# Design review: a minibinder against sirohydrochlorin chelatase

The binder covers a largely helical surface of sirohydrochlorin chelatase from Aestuariimicrobium, where a hydrophobic patch lies beside exposed arginines and a stretch of loop. The starting design has 64 residues and meets this surface with two helices. All structures and binding effects described here are computed, not measured.

Target sequence: MSRPIVVAAHGTRSQLGQRTITRAAELLASATGAAVTVGWIDVLEPTVDEVVAGLDSPVVVPWLVGGGFHLLVDVKRAAAANPGATVLAPVGDSPGLVDALVERLGDQASDAATPVALLWAGSRMPVAQERVAEIARRLGERVGRPVTPVALAASAVPADEAVSALREGSDEPAAVSLLLAPGYFHDLAREVAAVTHPIGTHPALIAAVARDYAHLDD

Starting binder: SAAMERVEVIAEFFDKAEDLVDQGQKDKGFELEQKTIELLRSNATAAEIKEALEALVEKLKGEN

Computed backbone of the complex, before any changes:
Amino acid sequence: MSRPIVVAAHGTRSQLGQRTITRAAELLASATGAAVTVGWIDVLEPTVDEVVAGLDSPVVVPWLVGGGFHLLVDVKRAAAANPGATVLAPVGDSPGLVDALVERLGDQASDAATPVALLWAGSRMPVAQERVAEIARRLGERVGRPVTPVALAASAVPADEAVSALREGSDEPAAVSLLLAPGYFHDLAREVAAVTHPIGTHPALIAAVARDYAHLDD
Amino acid sequence: SAAMERVEVIAEFFDKAEDLVDQGQKDKGFELEQKTIELLRSNATAAEIKEALEALVEKLKGEN
């Protein structure tokens, strides 16, 4: 018997963003064989509260990174109303996230001369800044050079200025997106740099979540 | 695993669909995305999915 999965995501009015989250849920269902439903933390229905309340022993996956980290409290509160629920770590903490970032960089992951910028939504909250700095540190260990977080909003330094400061000679930095879906912030990232695709439905992330799910029942 | 092989192919073609949208070919990107979802929901193997989606990509390249 497989426990149902709830993908808990930040609501968005972007149809492409909504479709990306739904695609991730469908891929996770394919990878695990479990029933998977999206529950929206805000903006949209069905809400995480509603979905979790209607399921027996659900596994809740917070589909959150960096700028959305403050919503983890809301996800945990929703899950606490169902004593059978288990909440996994947010996808922002997954080794699969860093694996996806390395794969998005492609050949640039091996090019030790090219500086790396990690473009994220931005936040004035220190805890969000610290979480993104940790992701940048882990990515830096993988690529063998420092990775600089670049906030797209909510920063004293404009993103285009921060990217410009990383140029060495005529070389542009490798810009990797720390965004889970296309939308407003990914559009901003593209105005600033030749940025990778958002993480989206990257198979490294799907595989890591599927593995964590499989091992809960062992 | 067979399931993860399917996921890898599907994710590749979701990225290709996004590339088409970014290049201003929104209708082609949407068509590729819809076929990709259809195949994910089918019983097709990773190899069958890849073959079908590669054929669609080539067809779309021939359309101006």

On the target, Leu27, Pro203, Ile206 and Ala207 form the hydrophobic patch, while Arg19, Arg23, Glu26, Arg104, Arg190 and His197 offer polar contacts. Each mutant is compared with the parent sequence, meaning the best design so far. Edits always refer to the binder.

## 1. E33Y

Mutant E33Y is predicted to have greatly diminished binding. In the parent sequence, Glu33 on the binder's second helix forms salt bridges with the target's Arg19 and Arg23. Tyrosine could stack against an arginine but cannot balance its charge, which probably explains why the mutant finds no reliable placement. The edit is dropped.

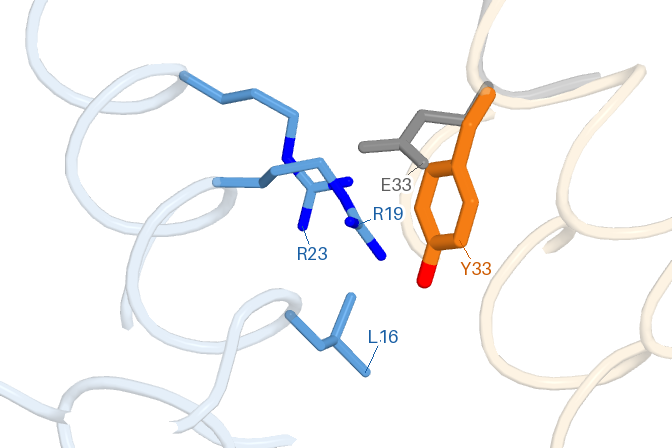
E33Y near the target's Leu16, Arg19 and Arg23, with the old side chain gray, the new one orange and target residues blue. Dashes in these pictures mark polar contacts in a single prediction; the description keeps to bonds found in a majority of the models.

## 2. E33K

Taken on its own, E33K appears in the model to strongly disfavor binding. Lysine puts a positive charge where glutamate pairs with the target's Arg19 and Arg23, and no dependable complex emerges. With both a neutral ring and a cation faring badly, the acid seems to be what counts, and Glu33 stays.

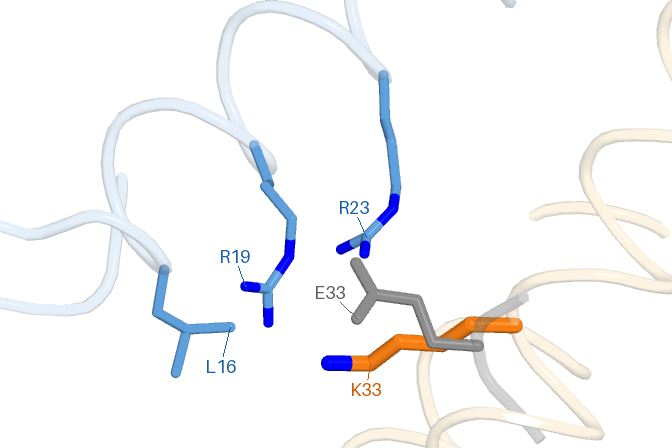
E33K beside the target's Leu16, Arg19 and Arg23.

## 3. E18K

As for E18K, the binder is predicted to end up binding far worse. Glu18, on the first helix, rests against the target's His197 and hydrogen-bonds to it. Lysine cannot accept a hydrogen bond, and its charge may be unwelcome on this arginine-rich face, though the mutant's placement is too uncertain to tell. Glu18 is retained.

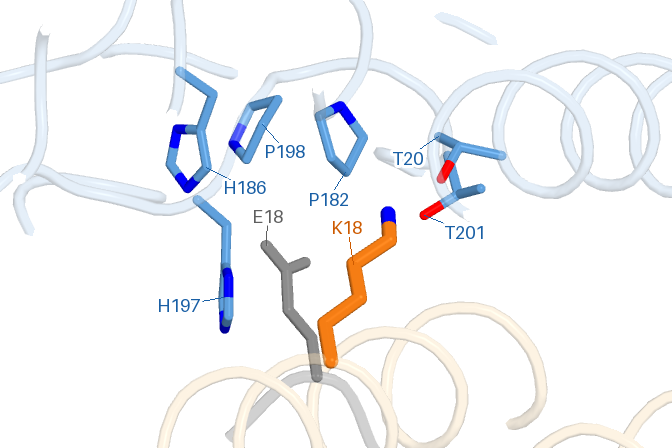
E18K among target residues including Pro182, His186 and His197.

## 4. R6Q

There is reason to expect that R6Q makes binding much weaker. The binder's Arg6, early in the first helix, only grazes the target's Ser30, yet the glutamine mutant has no credible docked arrangement. So slight a contact does not explain the loss. The edit is discarded.

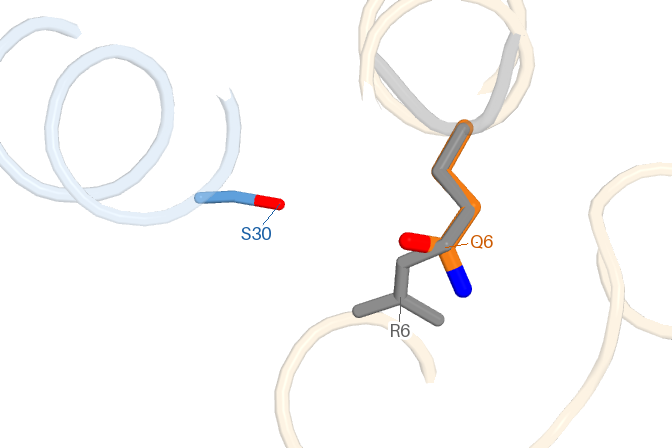
R6Q next to the target's Ser30.

## 5. M4V

Mutant M4V shows sharply diminished binding in the prediction. Met4, near the start of the first helix, lies against the target's Pro203 and Ala207, and with valine the binder cannot be placed with confidence. The shorter, branched side chain may fail to reach the patch, and it also suits a helix less well. Met4 stays.

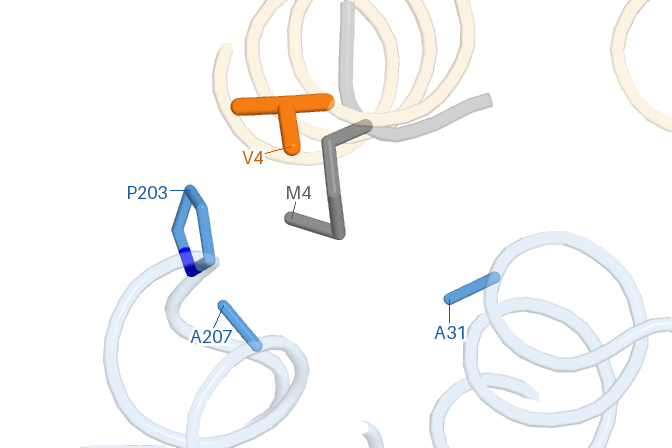
M4V with the target's Ala31, Pro203 and Ala207.

## 6. A11S

Taken on its own, A11S appears to favor binding in the model. Ala11, midway along the first helix, sits against the target's Pro203. Serine keeps that contact and adds hydrogen bonds to the target's Thr201, including its backbone. Elsewhere, the binder's Glu33 now packs against Arg19. The likely benefit is a hydroxyl small enough to fit while engaging the loop, and this mutant becomes the parent sequence.

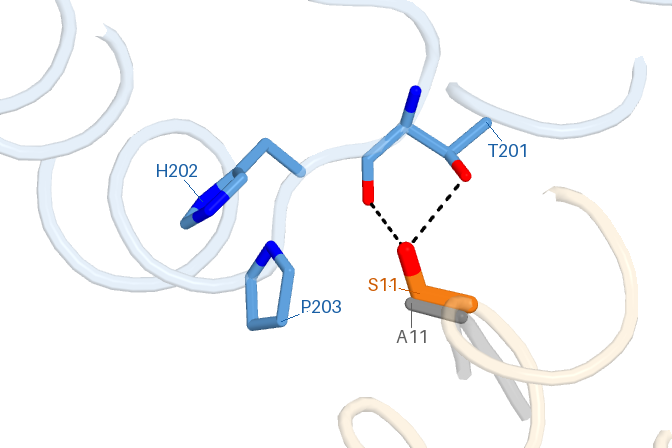
A11S against the target's Thr201, His202 and Pro203.

## 7. I10E and D19N

As for I10E with D19N, the binder ends up with far worse predicted binding. In the parent's first helix, Ile10 contacts the target's Leu27 and Asp19 hydrogen-bonds to its His197. The mutant yields no trustworthy complex. A charge beside leucine could be costly, as could neutralizing the aspartate, but the effects cannot be separated. Neither edit is kept.

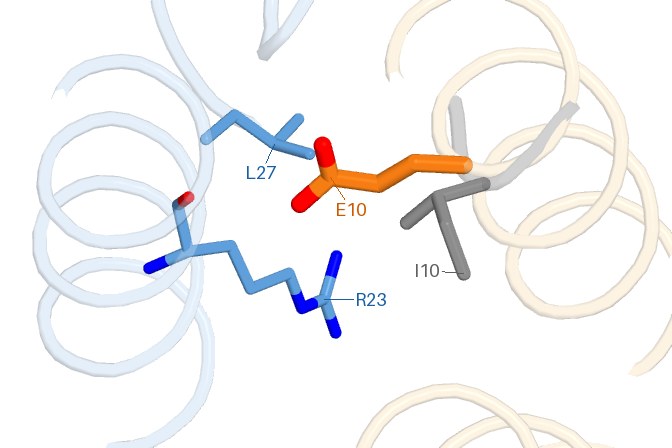
I10E, laid onto the earlier design's pose, near the target's Arg23 and Leu27.

## 8. E8R and I10G

There is reason to expect that E8R with I10G makes binding stronger. Arg8 lies against the target's Pro203 as glutamate did, while Gly10 gives up most of isoleucine's contact with Leu27. Elsewhere, the binder's Val7 reaches the target's Ala31 and its Val21 reaches Leu16. Glu18 trades its hydrogen bond to His197 for a salt bridge with Arg23, and Ser11 keeps only its backbone bond to Thr201.

These shifts suggest that the first helix settles differently, perhaps because of the room glycine leaves. Neither edit can be credited alone, and both enter the parent sequence.

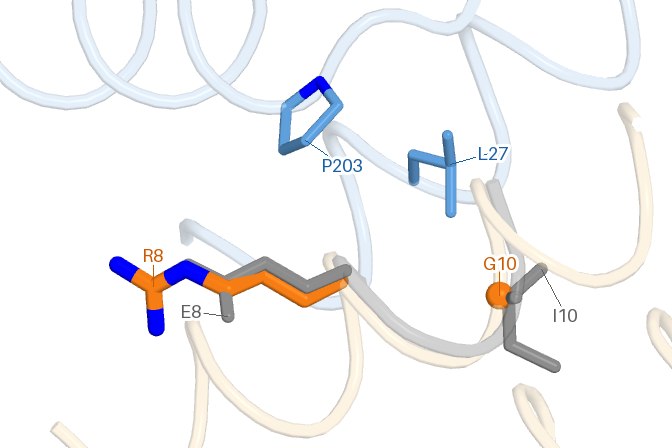
E8R and I10G with the target's Leu27 and Pro203.

## 9. I37L

Mutant I37L has its predicted binding preserved. On the second helix, either side chain rests against the target's Glu26. The binder's Leu40 gains contact with Glu26, while its Val21 and Phe30 lose contact with Leu16 and its Phe14 with Thr201. The two similarly sized hydrophobes seem interchangeable here, and Ile37 remains.

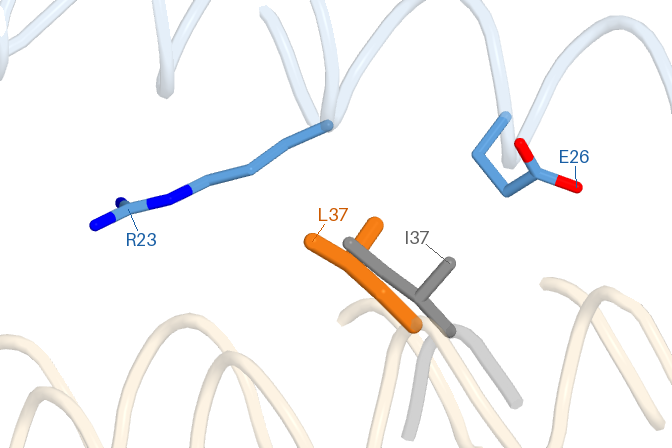
I37L beside the target's Arg23 and Glu26.

## 10. E18Q

Taken on its own, E18Q is predicted to favor binding. The binder's Glu18 forms a salt bridge with the target's Arg23 and touches Pro182. Glutamine holds Arg23 through a hydrogen bond, keeps Pro182 and adds packing against Leu16, although the binder's Phe14 loses contact with Thr201.

A neutral amide is plausibly easier to bury beside leucine and proline than an acid. Unlike lysine, it also still accepts hydrogen bonds. Gln18 joins the parent sequence.

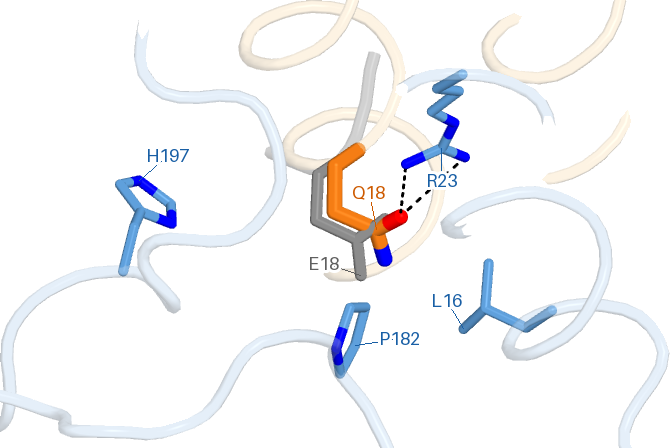
E18Q among the target's Leu16, Arg23, Pro182 and His197.

## 11. F14L and V21F

As for F14L with V21F, the binder is expected to end up binding worse. Both edits lie on the first helix. Leu14 contacts the target's Arg23 and Leu27, as phenylalanine does, and Phe21 packs against Leu16, which valine only brushes. The binder's Glu33 loses its packing against Arg19. The added contact at position 21 brings no net gain, though this pair alone cannot show which edit is responsible. Both are dropped.

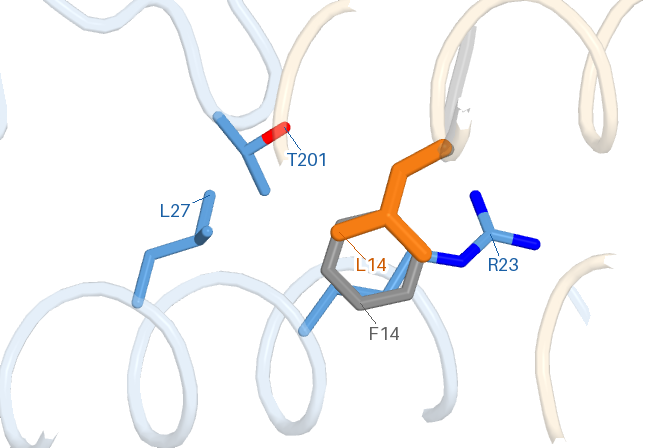
F14L with the target's Arg23, Leu27 and Thr201.

## 12. K26R

There is reason to expect that K26R makes binding neither stronger nor weaker. This second-helix position sits at the rim, where lysine and arginine alike only skim the target's Gln15. Keeping the same charge at so marginal a contact presumably changes little, and Lys26 stays.

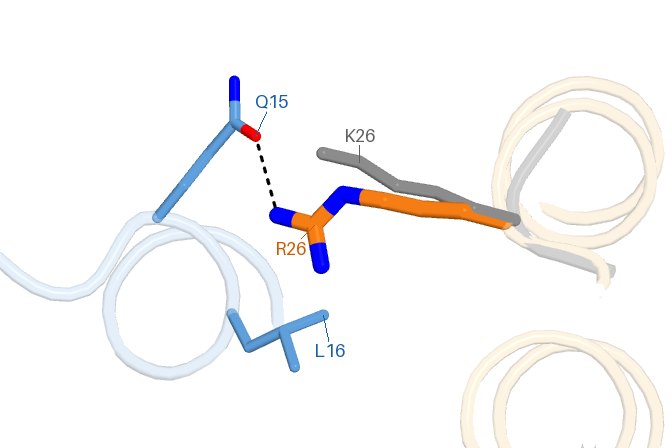
K26R near the target's Gln15 and Leu16.

## 13. F14L

Mutant F14L has diminished predicted binding. Leucine again touches the target's Arg23 and Leu27, and the binder's Glu33 again loses its packing against Arg19. This edit is therefore harmful without V21F and could account for the result in mutant 11. A broad aromatic ring probably covers the arginine and leucine better than a smaller aliphatic group does. Phe14 is retained.

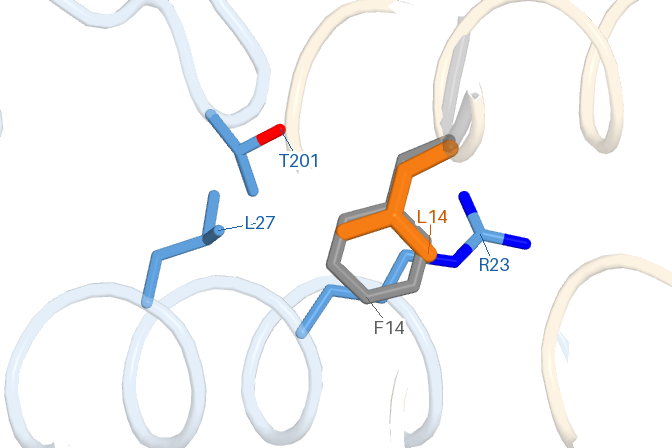
F14L alone, beside the target's Arg23, Leu27 and Thr201.

## 14. R6W and Q18K

Taken together, R6W and Q18K appear in the model to strongly disfavor binding. In the parent sequence, Arg6 now hydrogen-bonds to the target's Ser30, while Gln18 bonds to Arg23 and fits against Leu16 and Pro182. The mutant has no convincing placement. Lysine could repel Arg23, and bulky tryptophan may lose the bond to Ser30. Earlier edits at each position were damaging alone, so either could suffice, and neither is carried forward.

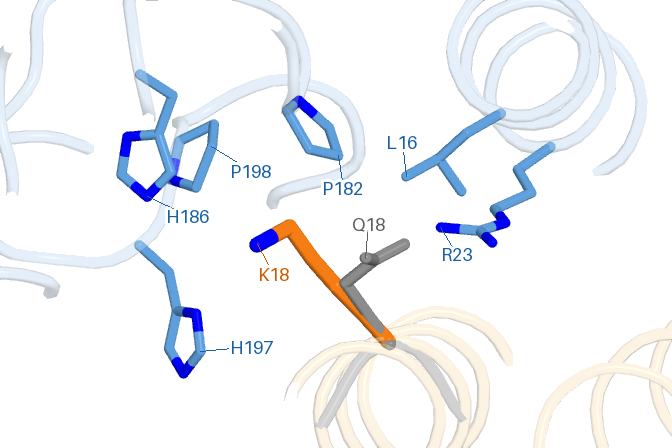
Q18K, laid onto the earlier design's pose, near target residues including Leu16, Arg23 and Pro182.

## 15. V7L and F14D

As for V7L with F14D, the binder ends up binding far worse in the prediction. Its Val7 nestles among the target's Leu27, Ser30, Ala31, Pro203 and Ile206, where leucine may be too large. Aspartate at position 14 might pair with Arg23, but it removes the ring that covers that residue and Leu27. No reliable complex is found, and the cause cannot be assigned to one edit. The parent sequence stands.

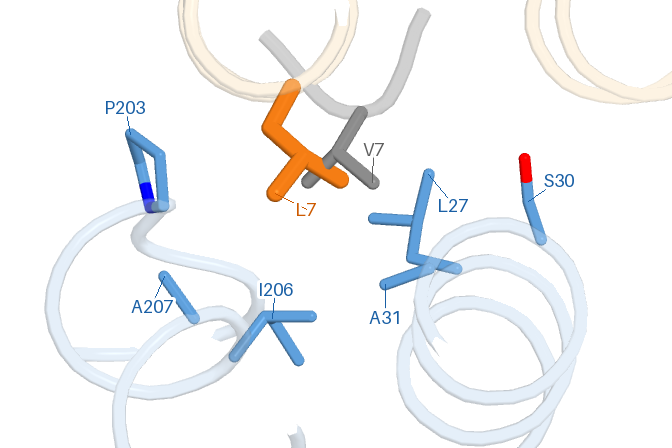
V7L among the target's Leu27, Ser30, Ala31, Pro203, Ile206 and Ala207.

## The resulting design

The best design is mutant 10, which carries E8R, I10G, A11S and E18Q. It is predicted to bind far better than the starting design, with a confidently modelled interface.

Final binder: SAAMERVRVGSEFFDKAQDLVDQGQKDKGFELEQKTIELLRSNATAAEIKEALEALVEKLKGEN

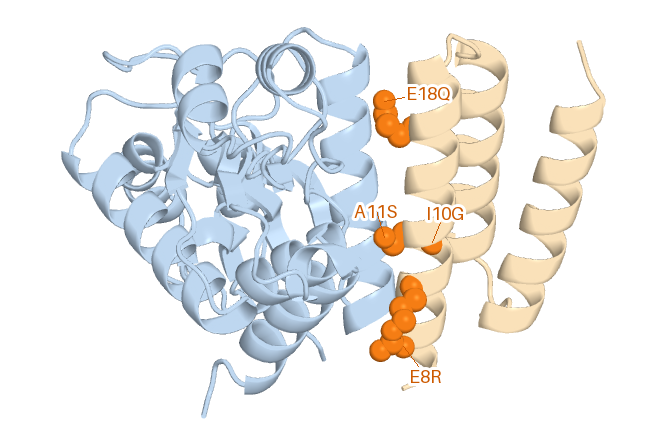
The final complex, with the target pale blue, the binder pale orange and side chains that differ from the start as orange spheres.

## What this target wants

The predictions favor a first helix that lays Met4 and a compact Val7 on the hydrophobic patch around the target's Pro203, with an aromatic Phe14 across its Arg23 and Leu27. They favor a small hydroxyl at binder position 11, facing the backbone of Thr201, and a neutral amide at position 18, between Leu16, Arg23 and Pro182. Arg8 and Gly10 are supported only as a pair, and Arg6 is worth keeping despite its modest contact.

On the second helix, the predictions favor an acid at position 33 to meet the target's Arg19 and Arg23. The binder's Asp15, Asp22 and Arg41 form further salt bridges with Arg104, Arg190 and Glu26 respectively, though none is tested by an edit. Positions 26 and 37 tolerate conservative swaps. The changes to avoid are lysine at 18, loss of the acid at 33, and smaller side chains at 4 or 14.